# Mutating a minibinder at the active site of a tyrosine phosphatase

A site built to hold phosphate poses a difficult chemical problem. Its charged side chains and backbone amides interact well with water, and a binder that covers them must repay the cost of displacing it. The target here was a tyrosine specific protein phosphatases domain-containing protein from Actinomycetota, and the binder was an 82-residue helical minibinder. All structures and binding effects described here were computed rather than measured.

Target sequence: MNQPFNTNGGIHEIPLPSGTGRLWLCGKHYIGPNVEEVLANCDNAIAVCLVQEHELIDRYPSYIEWHETHAGTRGVWNPIDDLSYPEFDEIFEFVTTLTDHLNNGQSLVVHCAAGIGRAGTTATALLMMLGMNATDALTHVREHRPMAGPEAGTQRQFIENLAVHLDGHN

Starting binder: NKISKEEYDKKFNEFVARVKELLEKNKDKFSEEDRKLIVENAKKFFKELFSNSDDKEAALEYIDDIIKDDDDVLLEIARAGL

In silico complex, binder last:
Amino acid sequence: MNQPFNTNGGIHEIPLPSGTGRLWLCGKHYIGPNVEEVLANCDNAIAVCLVQEHELIDRYPSYIEWHETHAGTRGVWNPIDDLSYPEFDEIFEFVTTLTDHLNNGQSLVVHCAAGIGRAGTTATALLMMLGMNATDALTHVREHRPMAGPEAGTQRQFIENLAVHLDGHN
Amino acid sequence: NKISKEEYDKKFNEFVARVKELLEKNKDKFSEEDRKLIVENAKKFFKELFSNSDDKEAALEYIDDIIKDDDDVLLEIARAGL
Repeated sequence: MNQPFNTNGGIHEIPLPSGTGRLWLCGKHYIGPNVEEVLANCDNAIAVCLVQEHELIDRYPSYIEWHETHAGTRGVWNPIDDLSYPEFDEIFEFVTTLTDHLNNGQSLVVHCAAGIGRAGTTATALLMMLGMNATDALTHVREHRPMAGPEAGTQRQFIENLAVHLDGHN
Repeated sequence: NKISKEEYDKKFNEFVARVKELLEKNKDKFSEEDRKLIVENAKKFFKELFSNSDDKEAALEYIDDIIKDDDDVLLEIARAGL
């Protein structure tokens, strides 16, 4: 499933380097109107929501309710503050959990507000967890979803810290 | 399909003006250097959207939706690639 930005912010698959589940990125305006249809078209993926409730409540209260009903099964809601860096250990544990899903053959749709910064950073991290170096992961994400990836600042710092961590454990 | 240069230029200016308005509302959160880069990234996004879109009217509708509806989405798009 790939749709350009002019379709409610679009949705793009990020090809993964090994025989795993599949990964898609989108923004909230793509998945919020009909989460079930999006997941069905994306290999029955888990919806991974990275936005805070205030980013959804005015337009997508039904999507919030969907996550309440599907927590721990088809929905994962891990709000990331766009302007604060989460503790490395906290976000690394989250990324590890998502990596385990992919390694078990479970597909993911990861989204934030626009599907570019927070979602792109998460995709970069997942590629690194699956064996890509940071430079290749950054390039790979951007090639498959235009402009997607970590913003300068805390998101970029997380990717740099992850690269150091993974090198220290290899 | 096709849009006039006048509609393109009008929408471009509206998009850029909206980004600058949001940066002013959030001036304590961004350095002056970052604000300049954000404006340039927003201009790039707009131009790339139209260059890569087979349906120019759908591209305009998307721009209208994000200008009107969601500061968080607009700022995220504009900050891309900083």

In the starting model, binder helix 4 lay against the target's phosphate-binding motif, Cys112 to Arg118. Binder helices 2 and 3 reached the target's N-terminal loop, Met147 and Arg59.

## Asp69Ser

Once Asp69Ser was in the sequence, predicted affinity was lower. Asp69, on binder helix 3, had formed a salt bridge with target Arg59. Serine is shorter and neutral, so losing that pairing probably explained the decline, although the variant could not be placed reliably on the target.

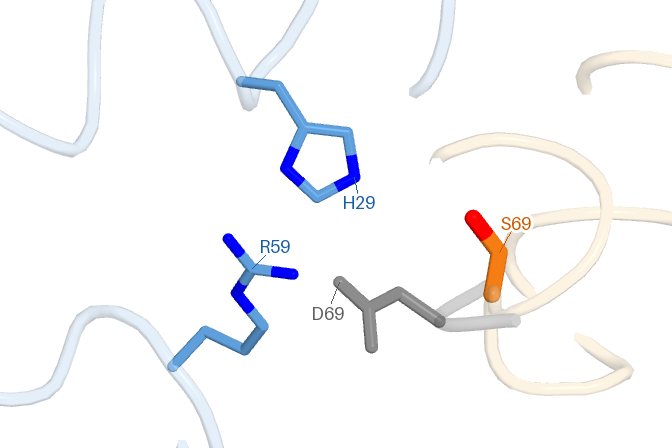
Asp69Ser overlaid on the earlier pose near target His29 and Arg59, with the old side chain gray, the new one orange and target residues blue. The close-ups each come from a single predicted structure, whose polar contacts are dashed; a bond that most other predictions lack is treated as absent in the text.

## Ile77Asn

Ile77Asn was expected to lower affinity for the target. Ile77, on binder helix 4, had only grazed target Ala114, Ile116 and Met147. A polar amide may have suited these nonpolar neighbors poorly, but no dependable pose emerged to confirm this.

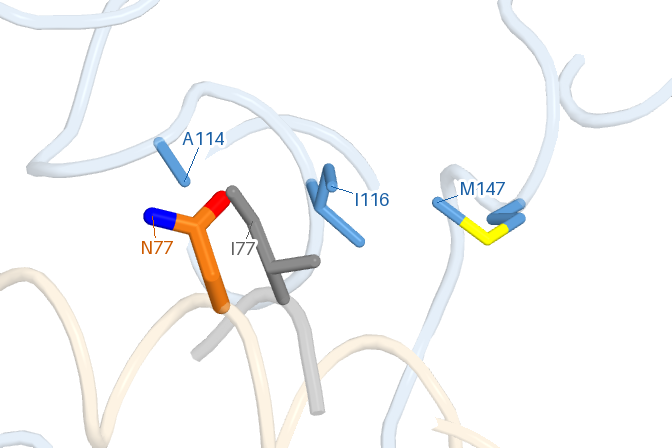
Ile77Asn overlaid on the earlier pose, with target Ala114, Ile116 and Met147.

## Ala58Asp + Val73Ile + Ile77Leu

This triple variant had lower computed affinity than the starting design. Binder Ala58 had rested against target Asn6, Val73 against target Ala113, and Ile77 at the edge of the nonpolar patch. Added charge or altered bulk could have disturbed the fit, but the pose was uncertain and no single mutation could be blamed.

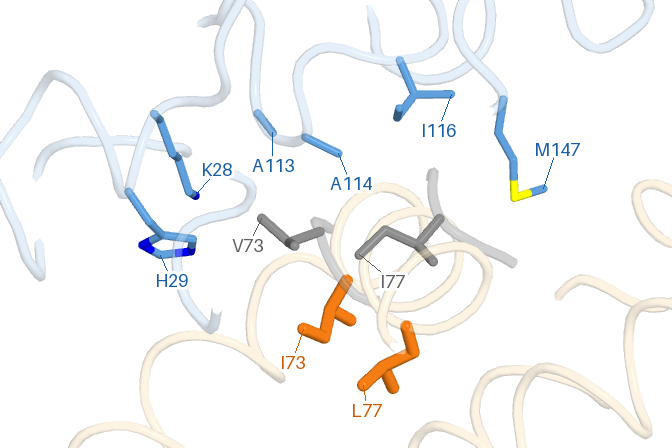
Val73Ile and Ile77Leu with nearby target residues, including Ala113, Ala114, Ile116 and Met147.

## Glu76Met

The complex bearing Glu76Met was predicted to be looser. Glu76, on binder helix 4, had accepted hydrogen bonds from the backbone of target Ala114, Ile116 and Gly117 and paired with target Arg118, much as a phosphate would. Methionine has similar reach but no carboxylate, which probably explains why the variant found no convincing pose.

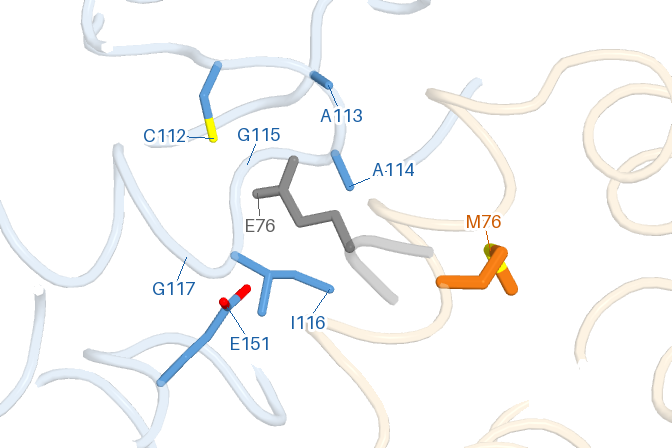
Glu76Met overlaid on the earlier pose, with target Cys112 through Gly117 and Glu151.

## Asp64Ser

The predicted effect of Asp64Ser was to strengthen binding. Neither residue at this helix 3 position made a steady target contact, and binder Tyr62 even lost its packing on target Asn6, so the contacts did not explain the gain. The variant became the best design so far, and Ser64 was carried forward.

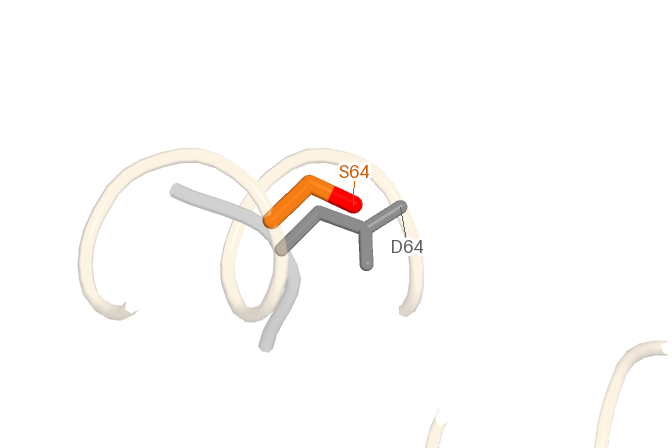
Asp64Ser, with no target residue close enough to be drawn.

## Ala59Leu + Tyr62Phe + Asp65Gly

With these three mutations in helix 3, predicted affinity fell. Binder Leu59 gained packing on target Asn6, and Phe62 kept the ring's contacts with target Asn8 and Gly9. However, Gly65 gave up the aspartate's salt bridge to target Arg59, and binder Lys29 no longer packed on target Leu83. The lost charge pair and glycine's low helix propensity were plausible causes, though neither was tested alone.

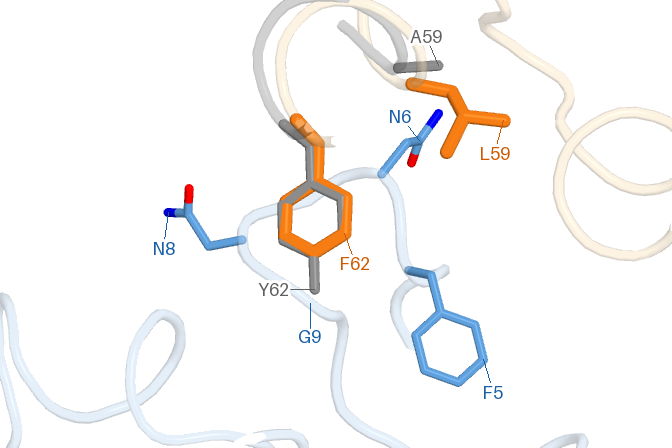
Tyr62Phe and Ala59Leu beside target Phe5, Asn6, Asn8 and Gly9.

## Ser53Ile + Ala59His + Leu82Tyr

Together these mutations were expected to reduce affinity. Binder Ile53 lost the serine's hydrogen bond to target Asn6, and His59 merely brushed target Phe5. At the binder's C-terminus, Tyr82 lacked the backbone hydrogen bonds that Leu82 had made to target Ala152 and Arg156. New packing elsewhere, on target Met147 and Ala114, apparently did not compensate.

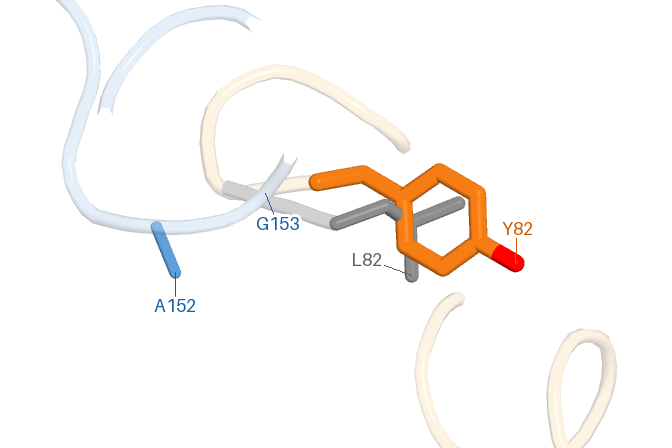
Leu82Tyr near target Ala152 and Gly153, with the old binder overlaid on the new pose.

## Leu49Phe + Ser53Ala + Ile77Met

Compared with the best design so far, this variant had higher computed affinity. On binder helix 2, Leu49 had packed on target Phe5 and Asn6, whereas Phe49 spanned Phe5 and Met147. Its helix neighbors also gained packing: Phe45 on target Ile116, Glu48 on target Met147 and Asn52 on target Pro146.

Binder Ala53 could not keep the serine's hydrogen bond to target Asn6, Met77 made no steady contact, and Leu82 lost its bond to target Ala152. Broader nonpolar contact along helix 2 may have outweighed these losses, but the mutations were not separated. All three were carried forward.

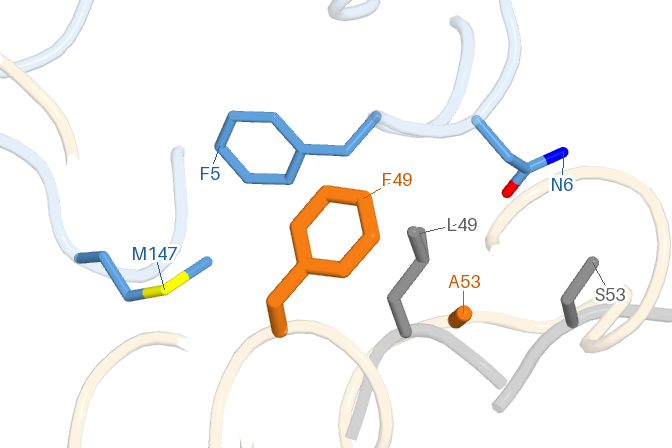
Leu49Phe and Ser53Ala with target Phe5, Asn6 and Met147.

## Glu76Asn

The modelled complex bearing Glu76Asn was far looser. Binder Glu76 had been hydrogen-bonding along the target backbone from Ala113 to Gly117 while pairing with Arg118, and its replacement left no reliable pose. Since nonpolar methionine and polar asparagine both fell short, the pocket probably favored a negative charge with enough reach to enter it.

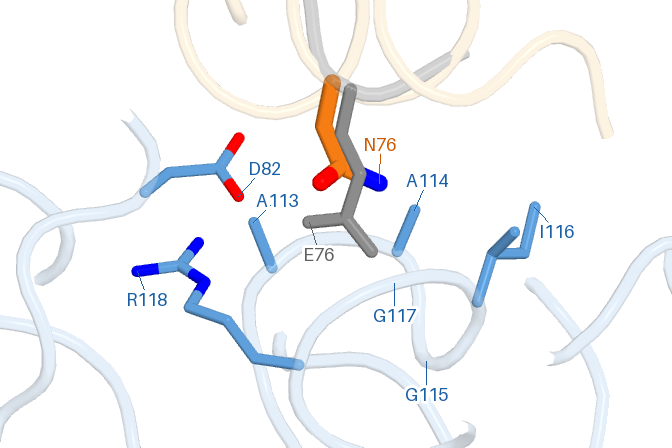
Glu76Asn overlaid on the earlier pose, with target Asp82 and Ala113 through Arg118.

## Asp72Leu

Asp72Leu greatly weakened predicted binding. Asp72, on binder helix 4, had sat close to the like charge of target Glu55, but it also formed a salt bridge with target Lys28. Leucine removed both repulsion and attraction, and the binder's placement became uncertain. The attraction seemed to matter more.

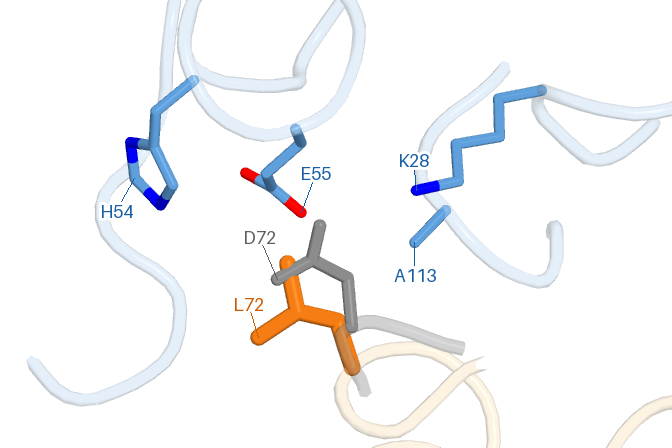
Asp72Leu with target Lys28, His54, Glu55 and Ala113.

## Asp55Ser

With Asp55Ser in place, predicted affinity was about the same. Both side chains at this binder loop position only skimmed target Asn6, suggesting a peripheral role, and new packing of binder Ala53 on Asn6 brought no clear benefit. The mutation was not kept.

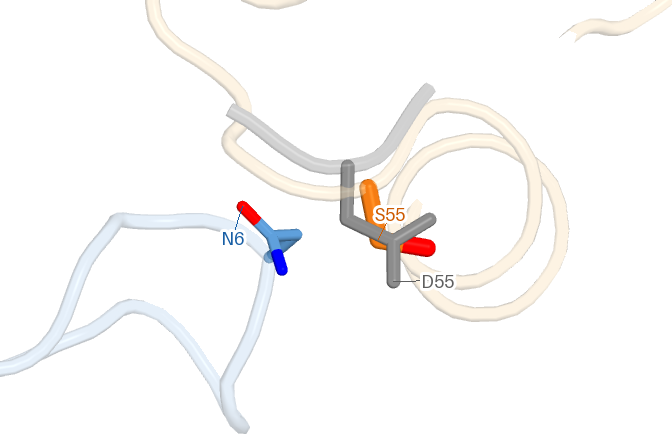
Asp55Ser beside target Asn6.

## Phe49Tyr

Phe49Tyr was expected to raise affinity. Binder Tyr49 still packed on target Phe5 but lost the phenylalanine's contact with target Met147. A hydroxyl may suit a partly exposed ring, although no new contact accounted for the gain. This variant became the best design so far.

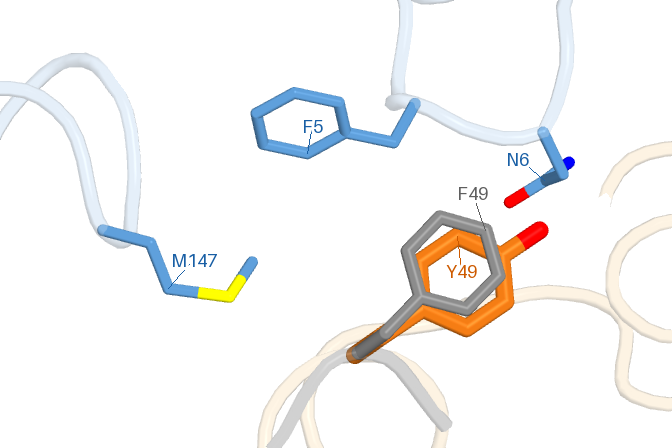
Phe49Tyr with target Phe5, Asn6 and Met147.

## Asp54Lys

The Asp54Lys variant had far lower computed affinity. From a binder loop, Asp54 had packed on target Pro4 and hydrogen-bonded to Asn6. Lysine kept neither contact, and binder Asn52 lost its packing on target Pro146. A long cation was presumably a poor substitute for a short hydrogen-bond acceptor.

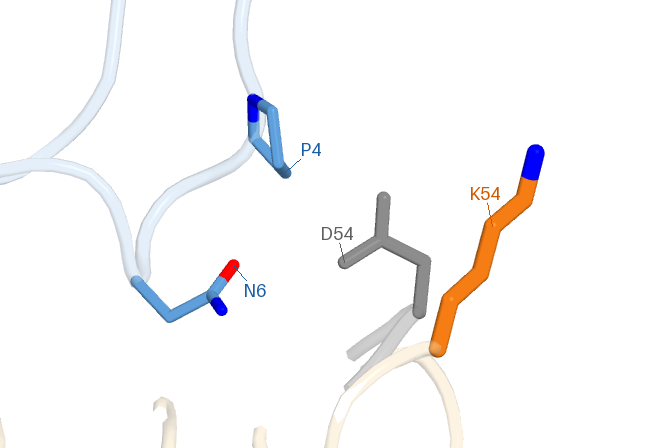
Asp54Lys with target Pro4 and Asn6.

## Glu48Tyr

The complex bearing Glu48Tyr was predicted to be much looser. Glu48, on binder helix 2, had combined a salt bridge to target Arg142 with packing on Met147. Tyrosine packed on target Pro146 and Met147 but lost the charge pair, while binder Asn52 and Asp54 lost their packing on target Pro146 and Pro4. The ring's contacts apparently could not repay those losses.

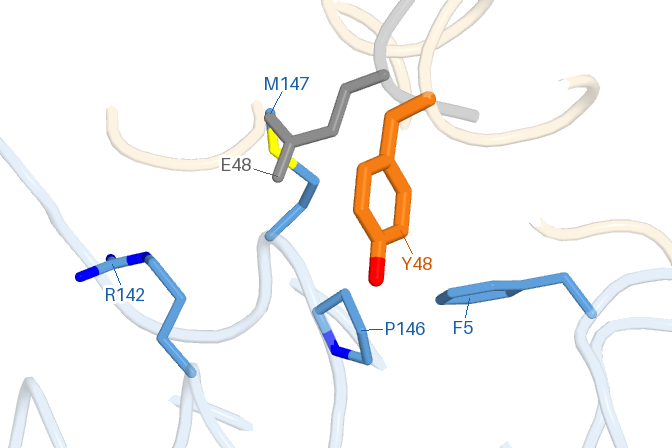
Glu48Tyr with target Phe5, Arg142, Pro146 and Met147.

## Tyr62Ser

The computed effect of Tyr62Ser was to weaken binding sharply. The ring on binder helix 3 had lain across target Asn6, Asn8 and Gly9, whereas serine made no lasting contact. Binder Asp54 also lost its hold on target Pro4 and Asn6, suggesting that the ring helped seat the binder along this whole loop.

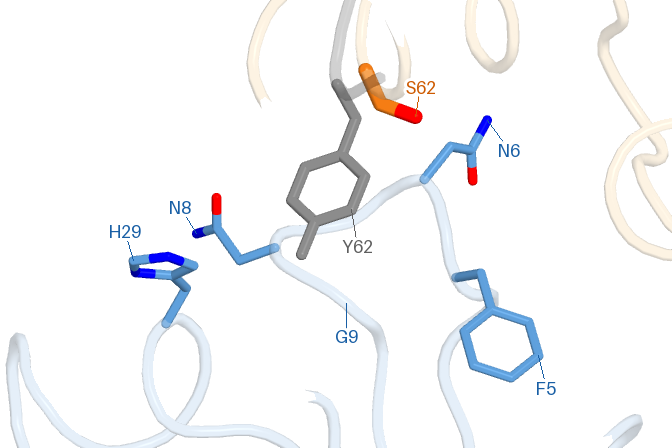
Tyr62Ser with target Phe5, Asn6, Asn8, Gly9 and His29.

## Asp72His

Once Asp72His was introduced, predicted affinity was far lower. Binder His72 kept the packing on target Glu55 and hydrogen-bonded to target Asp82, but the salt bridge to target Lys28 was gone. As with leucine, the result pointed to the value of a negative charge here.

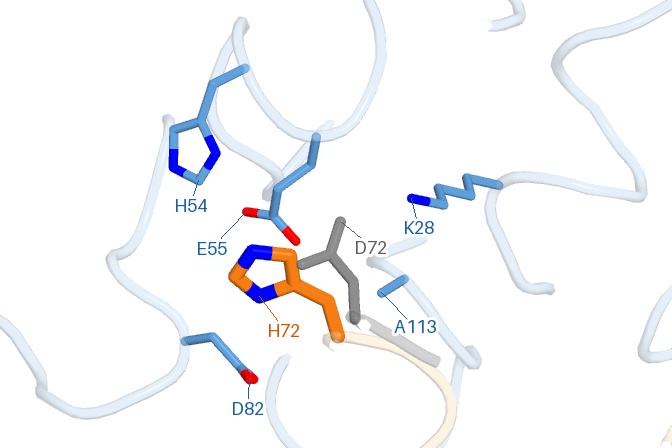
Asp72His with target Lys28, His54, Glu55, Asp82 and Ala113.

## Lys29Met + Tyr62Gln + Arg79His

This combination was expected to lower affinity greatly. Binder Lys29, on helix 1, and Arg79, on helix 4, had both packed on target Leu83, and Arg79 had formed salt bridges with target Asp82 and Glu151. Histidine is shorter and mostly neutral, and Gln62 removed the ring that covered the target's N-terminal loop. Without a trustworthy pose or separate variants, the loss could not be apportioned.

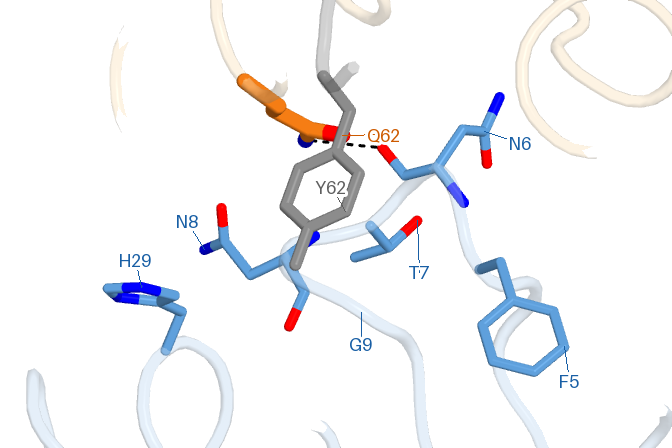
Tyr62Gln with target Phe5 through Gly9 and His29.

## Asn52Asp

Against the best design so far, Asn52Asp gave much lower computed affinity. Asn52, on binder helix 2, had packed on target Pro146. Aspartate scarcely reached it, and binder Asp54 lost its packing on target Pro4. The two side chains have nearly the same shape, so the cost may have come from placing a strongly hydrated charge against a nonpolar ring.

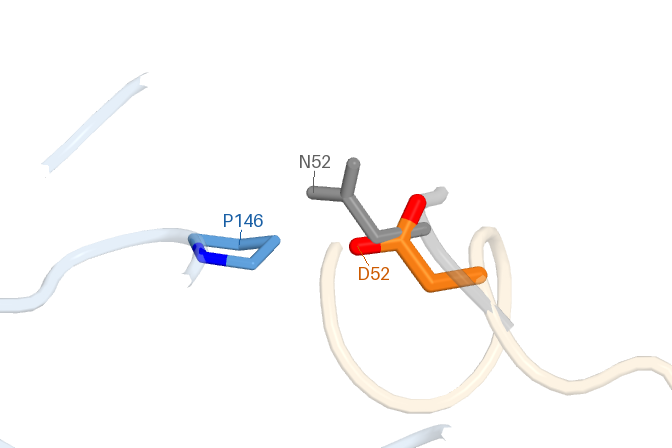
Asn52Asp beside target Pro146.

## Leu49Tyr + Ser53Ala + Asp64Ser + Ile77Met

The best design overall was the Phe49Tyr variant, which differed from the start by these four mutations. It was predicted to bind far better than the starting design, and its interface was modelled with confidence.

Final binder: NKISKEEYDKKFNEFVARVKELLEKNKDKFSEEDRKLIVENAKKFFKEYFSNADDKEAALEYISDIIKDDDDVLLEMARAGL

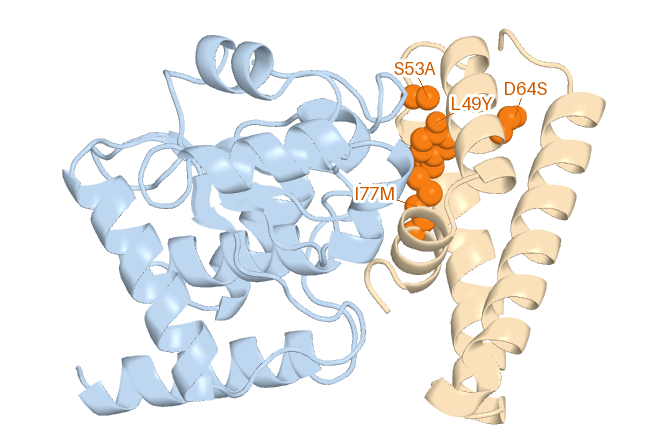
The final complex, with the target pale blue, the binder pale orange and side chains that differ from the start as orange spheres.

## What the target wants from a binder

The predictions favored a glutamate at binder position 76, reaching into the phosphate-binding motif. Around it they favored acids paired with target bases: Asp72 with Lys28, Asp69 with Arg59 and Glu48 with Arg142. Binder Arg79 complemented target Asp82 and Glu151, though its contribution was never isolated.

Along the target's N-terminal loop, the models preferred aromatic rings at binder positions 49 and 62, both tyrosine in the best design, and a short acceptor, aspartate, at 54. Against target Pro146 they preferred the neutral amide of binder Asn52.

The predictions argued against neutralizing a paired acid, even one beside a like charge, or trading its salt bridge for packing. They also disfavored shrinking binder Tyr62, reversing the charge at 54, and placing aspartate at 52 or asparagine at 77.